The target is a DUF4219 domain-containing protein from Punica granatum, possibly a single domain of it.

Target sequence: MEAGSSSFPSMAPPMFDGENYQAWVVKMIAYMEGCDLWEVLENDYEVAPLHENPTMNQIKYYKEMTTRKAKVKSCLFATVSPTIFTRIMRYGSAKAIWDFLKSEYEID

Starting nanobody, numbered sequentially along the chain: DVQLQASGGGSVQAGGSLRLSCVASQNIDTDAPMGWYRQVPGSQRERVALIVSGKTRYAGSVEGRFTISRDNAKNSIYLQMNNLKPEDSAVYYCRAIIDDFYWGQGTQVTVSS

This is the structural model for those sequences.
């Protein structure tokens, strides 16, 4: 299995099996910051739909911002255990997944 | 698409009580996280109370005074706010995480000394 060109950081994202959320969340935030993706979760930004006749810059910005959201969602899907995945697979956004995990697994 | 309708805000004297209600436009799974947040101008929204999978959690500043509850038959959550203090004055929002996250409209709570 070929390791692709890595982004910074070069390490794999931290895996979460439902145990020790506090340690996992710190590592995942650091990972996302290192990949320049933490903004997706921190700022809860929305990407407005393109209007008719968008400029080249508007198209580029839209694709960039939606791709960053998709990368975070894909990362969260890939890093949780199969049991957790079955609970989150229906969510449409990375932010919803992130907030669900916080709500469910943050210390009681 | 789910809509959340929050209500029950108002003005009260310190020490008073209010009950906020939030009604969802459709049935929501009983294990979907739902909660109340509040915001004062110039600050981020803060989570006040959360109900998920039969468990409740509260911000330390409101624990013992606020109670979140859920009525699944009415697709509603409530926030009973007792012994209100001026620092509880804020716009209160309900939130649900279903197939995505959803916010209700804000309802103003004003507590005078």
């Amino acid at each position: 299995m070929e390791a692709g060109s890595s982004s910074f950081p070069s390490m794999a994202p931290p895996m979460f099996d439902g145990e020790n959320y506090q340690a996992w969340v710190v590592k995942m935030i650091a990972y996302m910051e290192g990949c320049d993706l933490w903004e997706v979760l921190e700022n809860d930004y929305e990407v407005a739909p393109l209007h008719e006749n968008p400029t080249m810059n508007q198209i580029k910005y839209y694709k960039e911002m939606t791709t960053r959201k998709a990368k975070v969602k894909s990362c969260l899907f890939a890093t949780v255990s199969p049991t957790i995945f079955t609970r989150i697979m229906r969510y449409g956004s990375a932010k919803a997944i992130w907030d669900f995990l916080k709500s469910e697994y943050e210390i009681d | 698409d789910v809509q959340l309708q929050a209500s029950g805000g108002g003005s009260v004297q310190a020490g008073g009580s209010l009950r906020l209600s939030c009604v969802a436009s459709q049935n929501i799974d009983t294990d979907a996280p739902m909660g109340w947040y509040r915001q004062v101008p110039g600050s981020q929204r803060e989570r006040v109370a959360l109900i998920v999978s039969g468990k409740t959690r509260y911000a330390g500043s409101v624990e013992g005074r606020f109670t979140i509850s859920r009525d699944n038959a009415k697709n509603s959550i409530y926030l009973q706010m007792n012994n209100l203090k001026p620092e509880d004055s804020a716009v209160y929002y309900c939130r649900a995480i279903i197939d995505d996250f959803y916010w209700g409209q804000g309802t103003q709570v004003t507590v005078s000394s």

All structures and binding effects described here come from computation, and none has been measured.

## Position 55 in CDR2

How does Lys55Arg affect the predicted favourability of binding? It goes up, and the variant becomes the running best. The binder's Lys55 has no steady target contact, whereas Arg55 forms a salt bridge with the target's Glu104 and a hydrogen bond to its backbone. Arginine's broad, charged tip probably engages this site more readily.

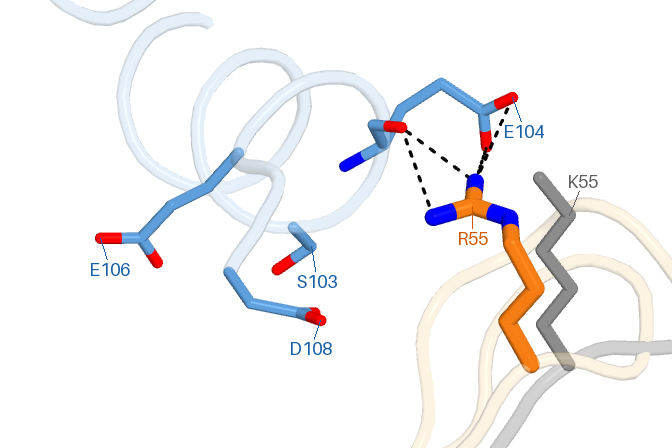
Lys55Arg near the target's Glu104 and Glu106, with the old side chain gray, the new one orange and target residues blue. Dashes in these pictures mark polar contacts in a single prediction; the discussion ignores those that don't recur across predictions.

## Position 97 in CDR3

True or false: the Ile97Arg variant and the running best are predicted to bind about equally? False; the variant binds far worse in the model and is dropped. Ile97 nestles against the target's Tyr91, Ala96, Asp99 and Phe100, while the arginine variant has no reliable pose. A long, charged side chain probably fits this largely hydrophobic patch badly.

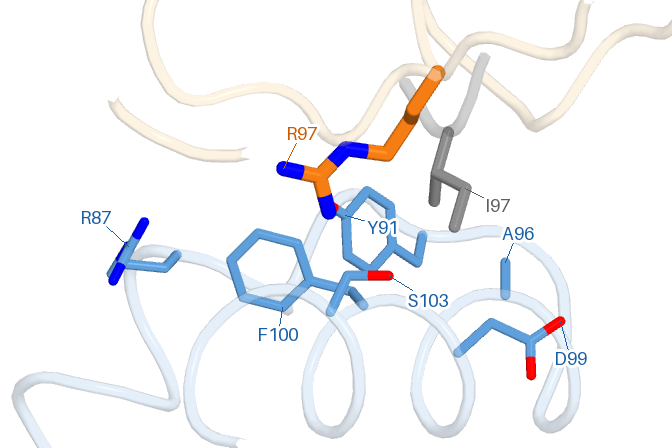
Ile97Arg laid onto the earlier design's pose, among the target's Tyr91, Ala96, Asp99 and Phe100.

## Position 57 in CDR2

Would Arg57Gly be expected to raise or lower binding relative to the running best? Most likely lower it sharply, so arginine stays. Arg57 hydrogen-bonds to the backbone of the target's Glu106, and with glycine the complex cannot be modelled confidently. Losing a polar side chain, or loosening the binder's backbone, may be responsible.

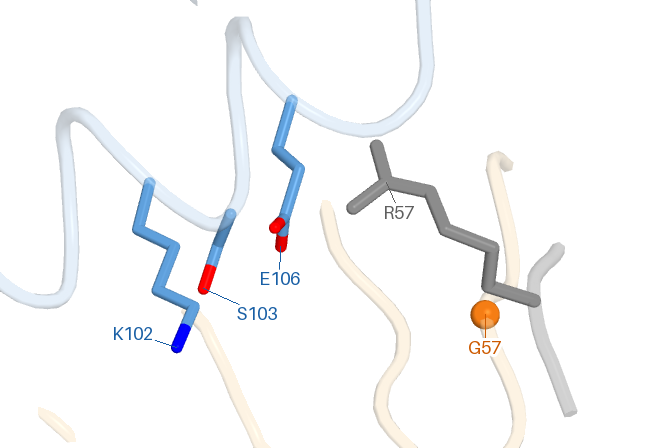
Arg57Gly near the target's Ser103 and Glu106.

## Positions 50, 57 and 101

Does Leu50Tyr + Arg57Ile + Phe101Asn improve predicted affinity? No, it drops, and the variant is set aside. In the running best, Leu50 rests on the target's Ser103, Arg57 bonds to the Glu106 backbone, and Phe101 in CDR3 lies against Lys95 and Ala96. The variant's pose is uncertain, and no single mutation can be blamed.

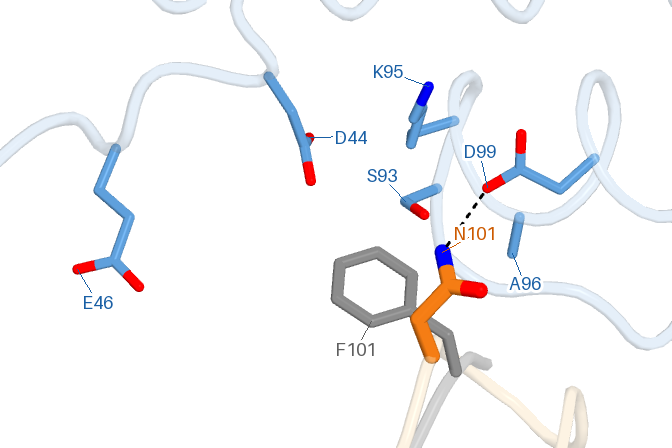
Phe101Asn near the target's Asp44, Lys95, Ala96 and Asp99.

## Position 32 in CDR1

Would the Ala32Asp variant be preferred over the running best for engaging the target? Yes, it is predicted to bind far better and takes over. Ala32 makes no lasting contact, but Asp32 forms a salt bridge with the target's Arg90. This charge pairing apparently outweighs the loss of another, between the binder's framework Arg47 and the target's Glu106.

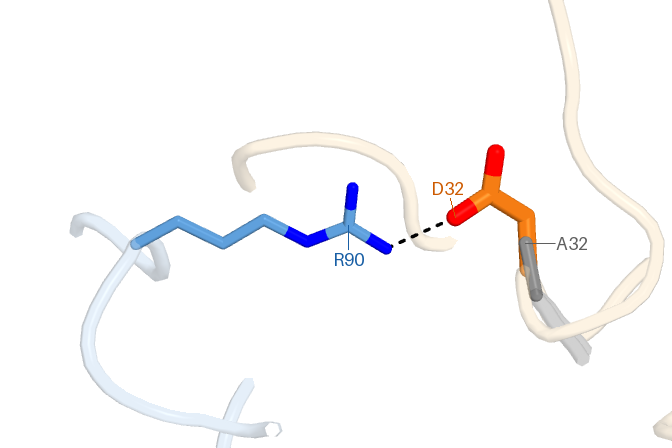
Ala32Asp beside the target's Arg90.

## Position 99 in CDR3

Does the Asp99Arg variant outperform the running best in modelled binding? No, it underperforms badly and is not kept. Either residue makes the same backbone-to-backbone hydrogen bond with the target's Gly92. The binder's Phe101 loses touch with the target's Ala96, but the contacts hardly explain so large a fall.

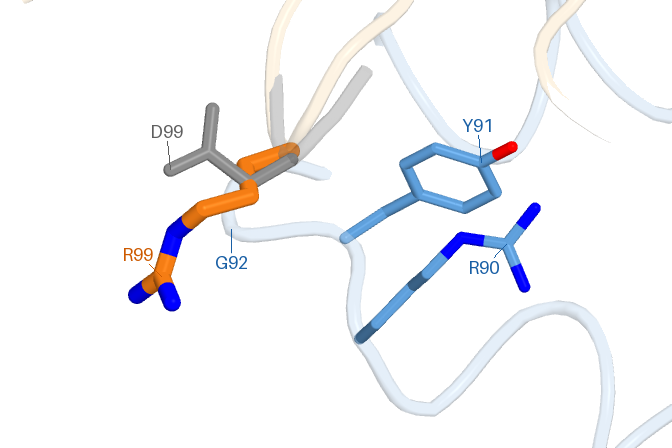
Asp99Arg beside the target's Arg90, Tyr91 and Gly92.

## Position 101 in CDR3

What does Phe101Asn alone do to the computed favourability of binding? It leaves it about the same, so phenylalanine stays. Phe101 lies against the target's Asp44, Lys95 and Ala96, while Asn101 instead hydrogen-bonds to the target's Asp99. The polar contact may compensate for the lost packing.

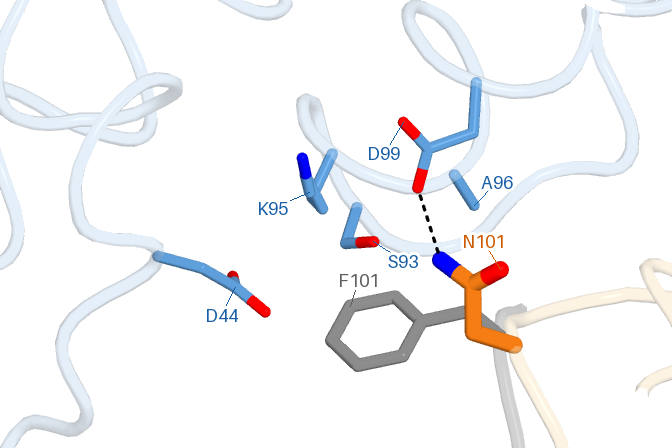
Phe101Asn among the target's Asp44, Lys95, Ala96 and Asp99.

## Positions 98, 99 and 101

Is it true that Ile98Ala + Asp99Arg + Phe101Val leaves predicted binding about equal? No; the variant binds better in the model, and all three mutations carry forward. Ile98 grazes the target's Arg90 and Tyr91, and Ala98 grazes Tyr91 and Ala96. Position 99 keeps its backbone bond to Gly92, and Val101 retains packing on Lys95 and Ala96 but not Asp44.

Elsewhere, the binder's Asp32 gains a hydrogen bond to the target's Tyr91. The binder's Arg57 bonds to the target's Glu104 backbone, while Ser53 and Arg55 each lose a hydrogen bond to that residue. The target's Arg87 loses a salt bridge with the binder's Asp31 and now lies near the like-charged Arg55. No one mutation can take the credit, but Asp99Arg, so costly alone, is evidently tolerated in this company.

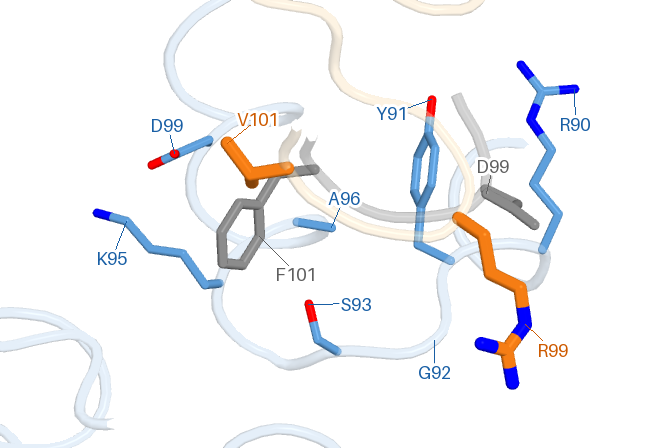
Phe101Val and Asp99Arg near the target's Gly92, Lys95, Ala96 and Asp99.

## Position 52 in CDR2

Should we expect Val52Ile to raise or lower binding? Raise it, most likely, and this variant becomes the running best. Val52 only brushes the target's Glu104, whereas Ile52 packs against both Ser103 and Glu104. The extra carbon probably fills a small gap beside the target's helix.

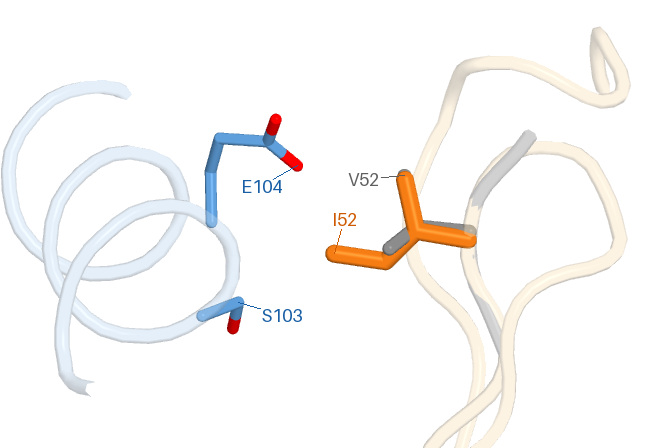
Val52Ile against the target's Ser103 and Glu104.

## Position 29 in CDR1

Can you tell whether Asp29Ser improves affinity? Predicted affinity holds steady, and the mutation is not adopted. Although Asp29 pairs with the target's Arg90 in the starting design, it has no steady contact in the running best. Neither does serine, so there seems little to lose or gain.

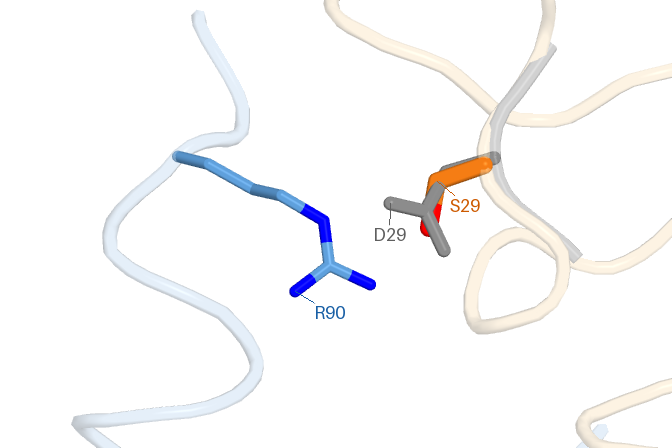
Asp29Ser near the target's Arg90.

## Isoleucine at position 32

Would the Asp32Ile variant be the preferred partner for the target? No, the running best is predicted to bind far better and stays. Asp32 has a salt bridge to the target's Arg90 and a hydrogen bond to Tyr91. Isoleucine can make neither and merely skims Arg90, which probably explains the fall. The binder's Pro33 also loses its packing on the target's Ser103.

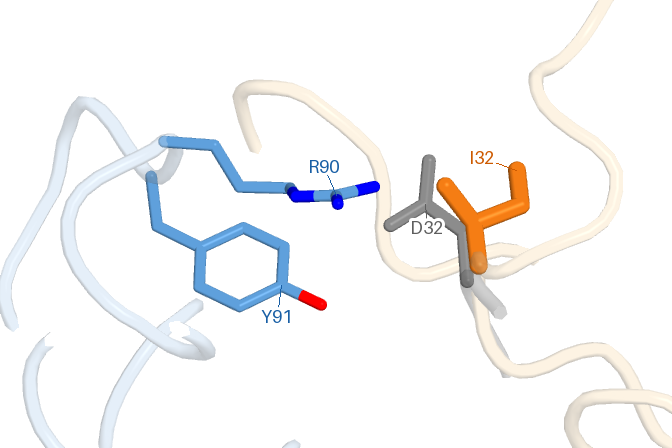
Asp32Ile beside the target's Arg90 and Tyr91.

## Position 31 in CDR1

Does the Asp31Gln variant outperform the running best? No, their predicted binding is alike, and aspartate stays. Asp31 lightly touches the target's Arg90, Tyr91 and Phe100, and glutamine just the latter two. The binder's Asp29 regains its salt bridge to Arg90, perhaps offsetting the removal of a nearby negative charge.

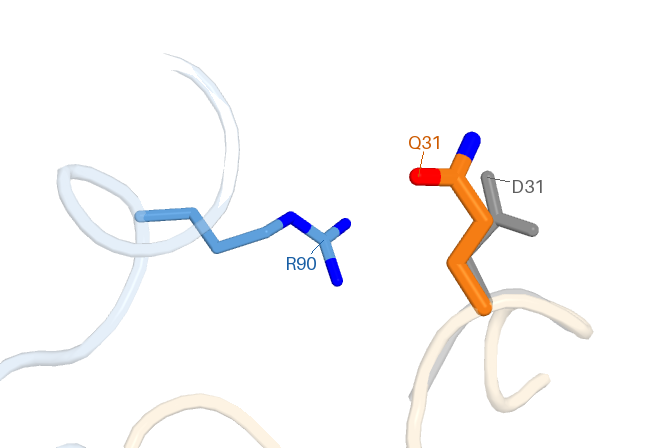
Asp31Gln near the target's Arg90.

## Glutamate at position 99

How does the binder's Arg99Glu affect the modelled favourability of binding? It is essentially unaffected, so arginine remains. Both residues hydrogen-bond to the target's Gly92 through the backbone, which may be why reversing the side chain's charge matters so little in this setting.

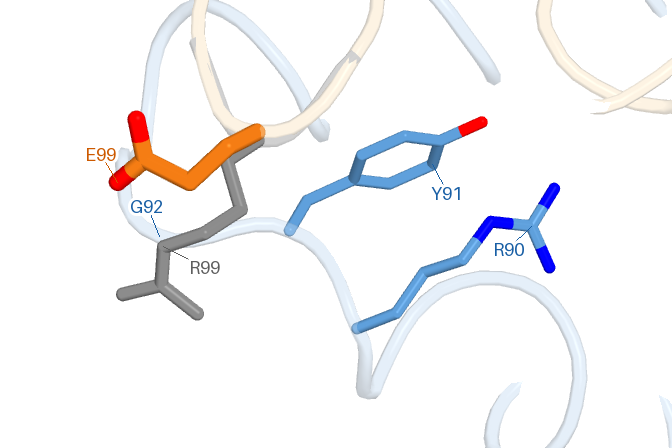
Arg99Glu beside the target's Arg90, Tyr91 and Gly92.

## Tyrosine at position 32

True or false: the Asp32Tyr variant is predicted to match the running best? False; its modelled binding is worse, and it is dropped. Tyrosine packs against the target's Arg90 and Tyr91, replacing aspartate's salt bridge and hydrogen bond. Ring contact appears to be an incomplete substitute for a negative charge.

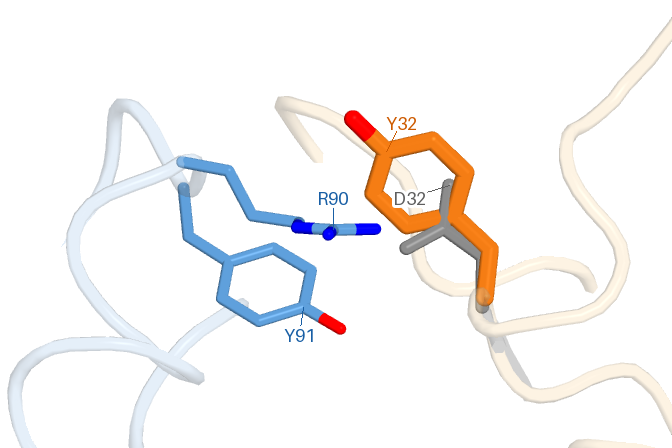
Asp32Tyr against the target's Arg90 and Tyr91.

## Position 98 in CDR3

Would Ala98Ile be expected to raise or lower binding? Most likely lower it, so alanine stays. Ala98 grazes the target's Tyr91 and Ala96, while Ile98 makes no steady contact. The binder's Ile97, Arg95 and Val101 lose contacts with the target's Phe100, Ser103 and Asp99, respectively. The binder's Asp31 gains salt bridges to Arg87 and Arg90 and packing on Phe100, apparently without making up the difference. Extra bulk may disturb how CDR3 sits, suggesting that alanine contributed to the earlier triple mutation's gain.

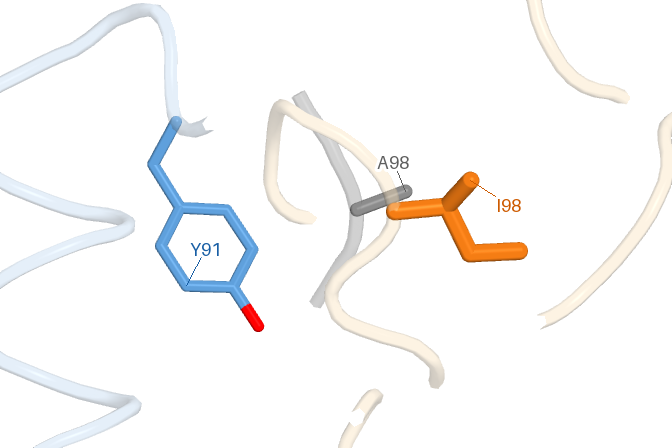
Ala98Ile near the target's Tyr91.

## Asparagine at position 57

Does Arg57Asn improve computed affinity? No, it is steady, and arginine is retained. Arg57 now hydrogen-bonds to the backbone of the target's Ser103 and Glu104 and packs on Glu104, whereas asparagine only brushes Asp108. The contacts do not explain why losing so much costs so little.

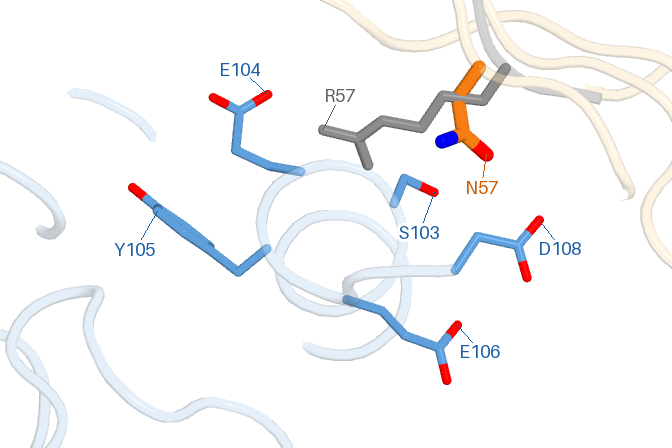
Arg57Asn near the target's Ser103, Glu104 and Asp108.

## Positions 50, 57 and 99

Would Leu50Thr + Arg57Pro + Arg99Asn be preferred for engaging the target? No, the running best is predicted to bind better and stays. Thr50 loses leucine's packing on the target's Ser103, Pro57 loses all of arginine's steady contacts, and Asn99 keeps the backbone bond to Gly92. The binder's Arg55 no longer lies close to the target's Arg87. The CDR2 losses are plausible causes, though the mutations cannot be separated.

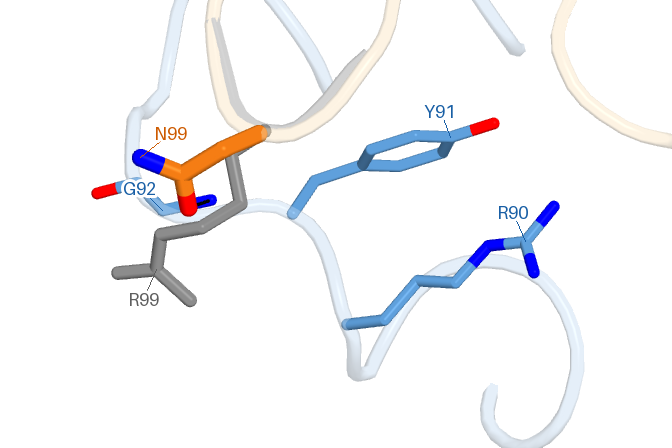
Arg99Asn beside the target's Arg90, Tyr91 and Gly92.

## Phenylalanine at position 57

Does the Arg57Phe variant outperform the running best? No, its predicted binding is far worse, and it is discarded. Phenylalanine packs on the target's Ile107 in place of arginine's contacts with Ser103 and Glu104. The binder's Arg95 loses its hydrogen bond to Ser103, and it packs on the target's Asp99 while Val101 no longer does. Since asparagine is tolerated and glycine is not, position 57 seems to favor a polar side chain.

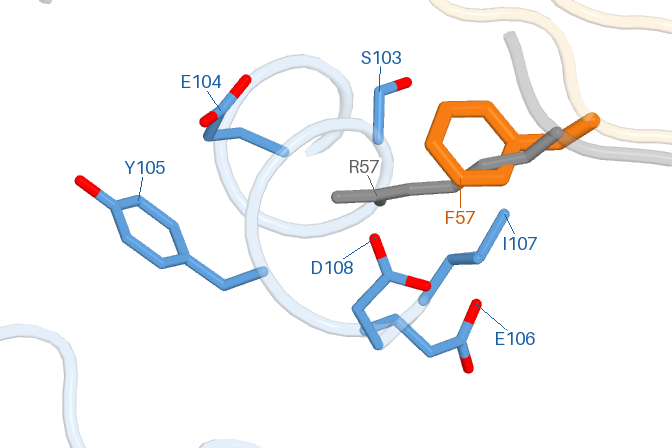
Arg57Phe near the target's Ser103, Glu104 and Ile107.

## What the target wants

The best design overall carries Ala32Asp + Val52Ile + Lys55Arg + Ile98Ala + Asp99Arg + Phe101Val. It has a confidently modelled interface and is predicted to bind far better than the starting nanobody.

Final sequence: DVQLQASGGGSVQAGGSLRLSCVASQNIDTDDPMGWYRQVPGSQRERVALIISGRTRYAGSVEGRFTISRDNAKNSIYLQMNNLKPEDSAVYYCRAIARDVYWGQGTQVTVSS

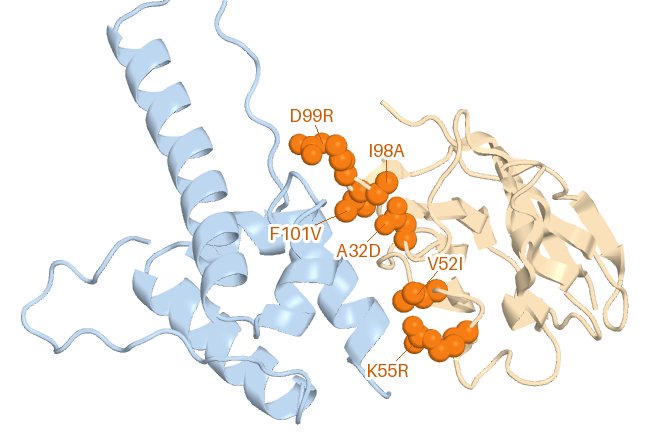
The whole final complex, with the target pale blue, the binder pale orange and side chains that differ from the start as orange spheres.

The predictions favor aspartate at binder position 32, facing the target's Arg90 and Tyr91, and hydrophobic Ile97 on the patch around Tyr91, Ala96 and Phe100, with a small residue at 98. Along the target's Ser103 and Glu104, they favor isoleucine at binder position 52, arginine at 55 and a polar residue at 57. The binder's Pro33, Leu50, Arg95 and Asp100 also make contacts, though none is mutated alone.

Binder positions 29, 31 and 101 appear more forgiving. Position 99 binds through its backbone, and its tolerance for arginine seems to depend on the surrounding sequence. The predictions argue against replacing the charge at 32 with hydrophobic bulk, putting arginine at 97, enlarging 98, or placing glycine or phenylalanine at 57.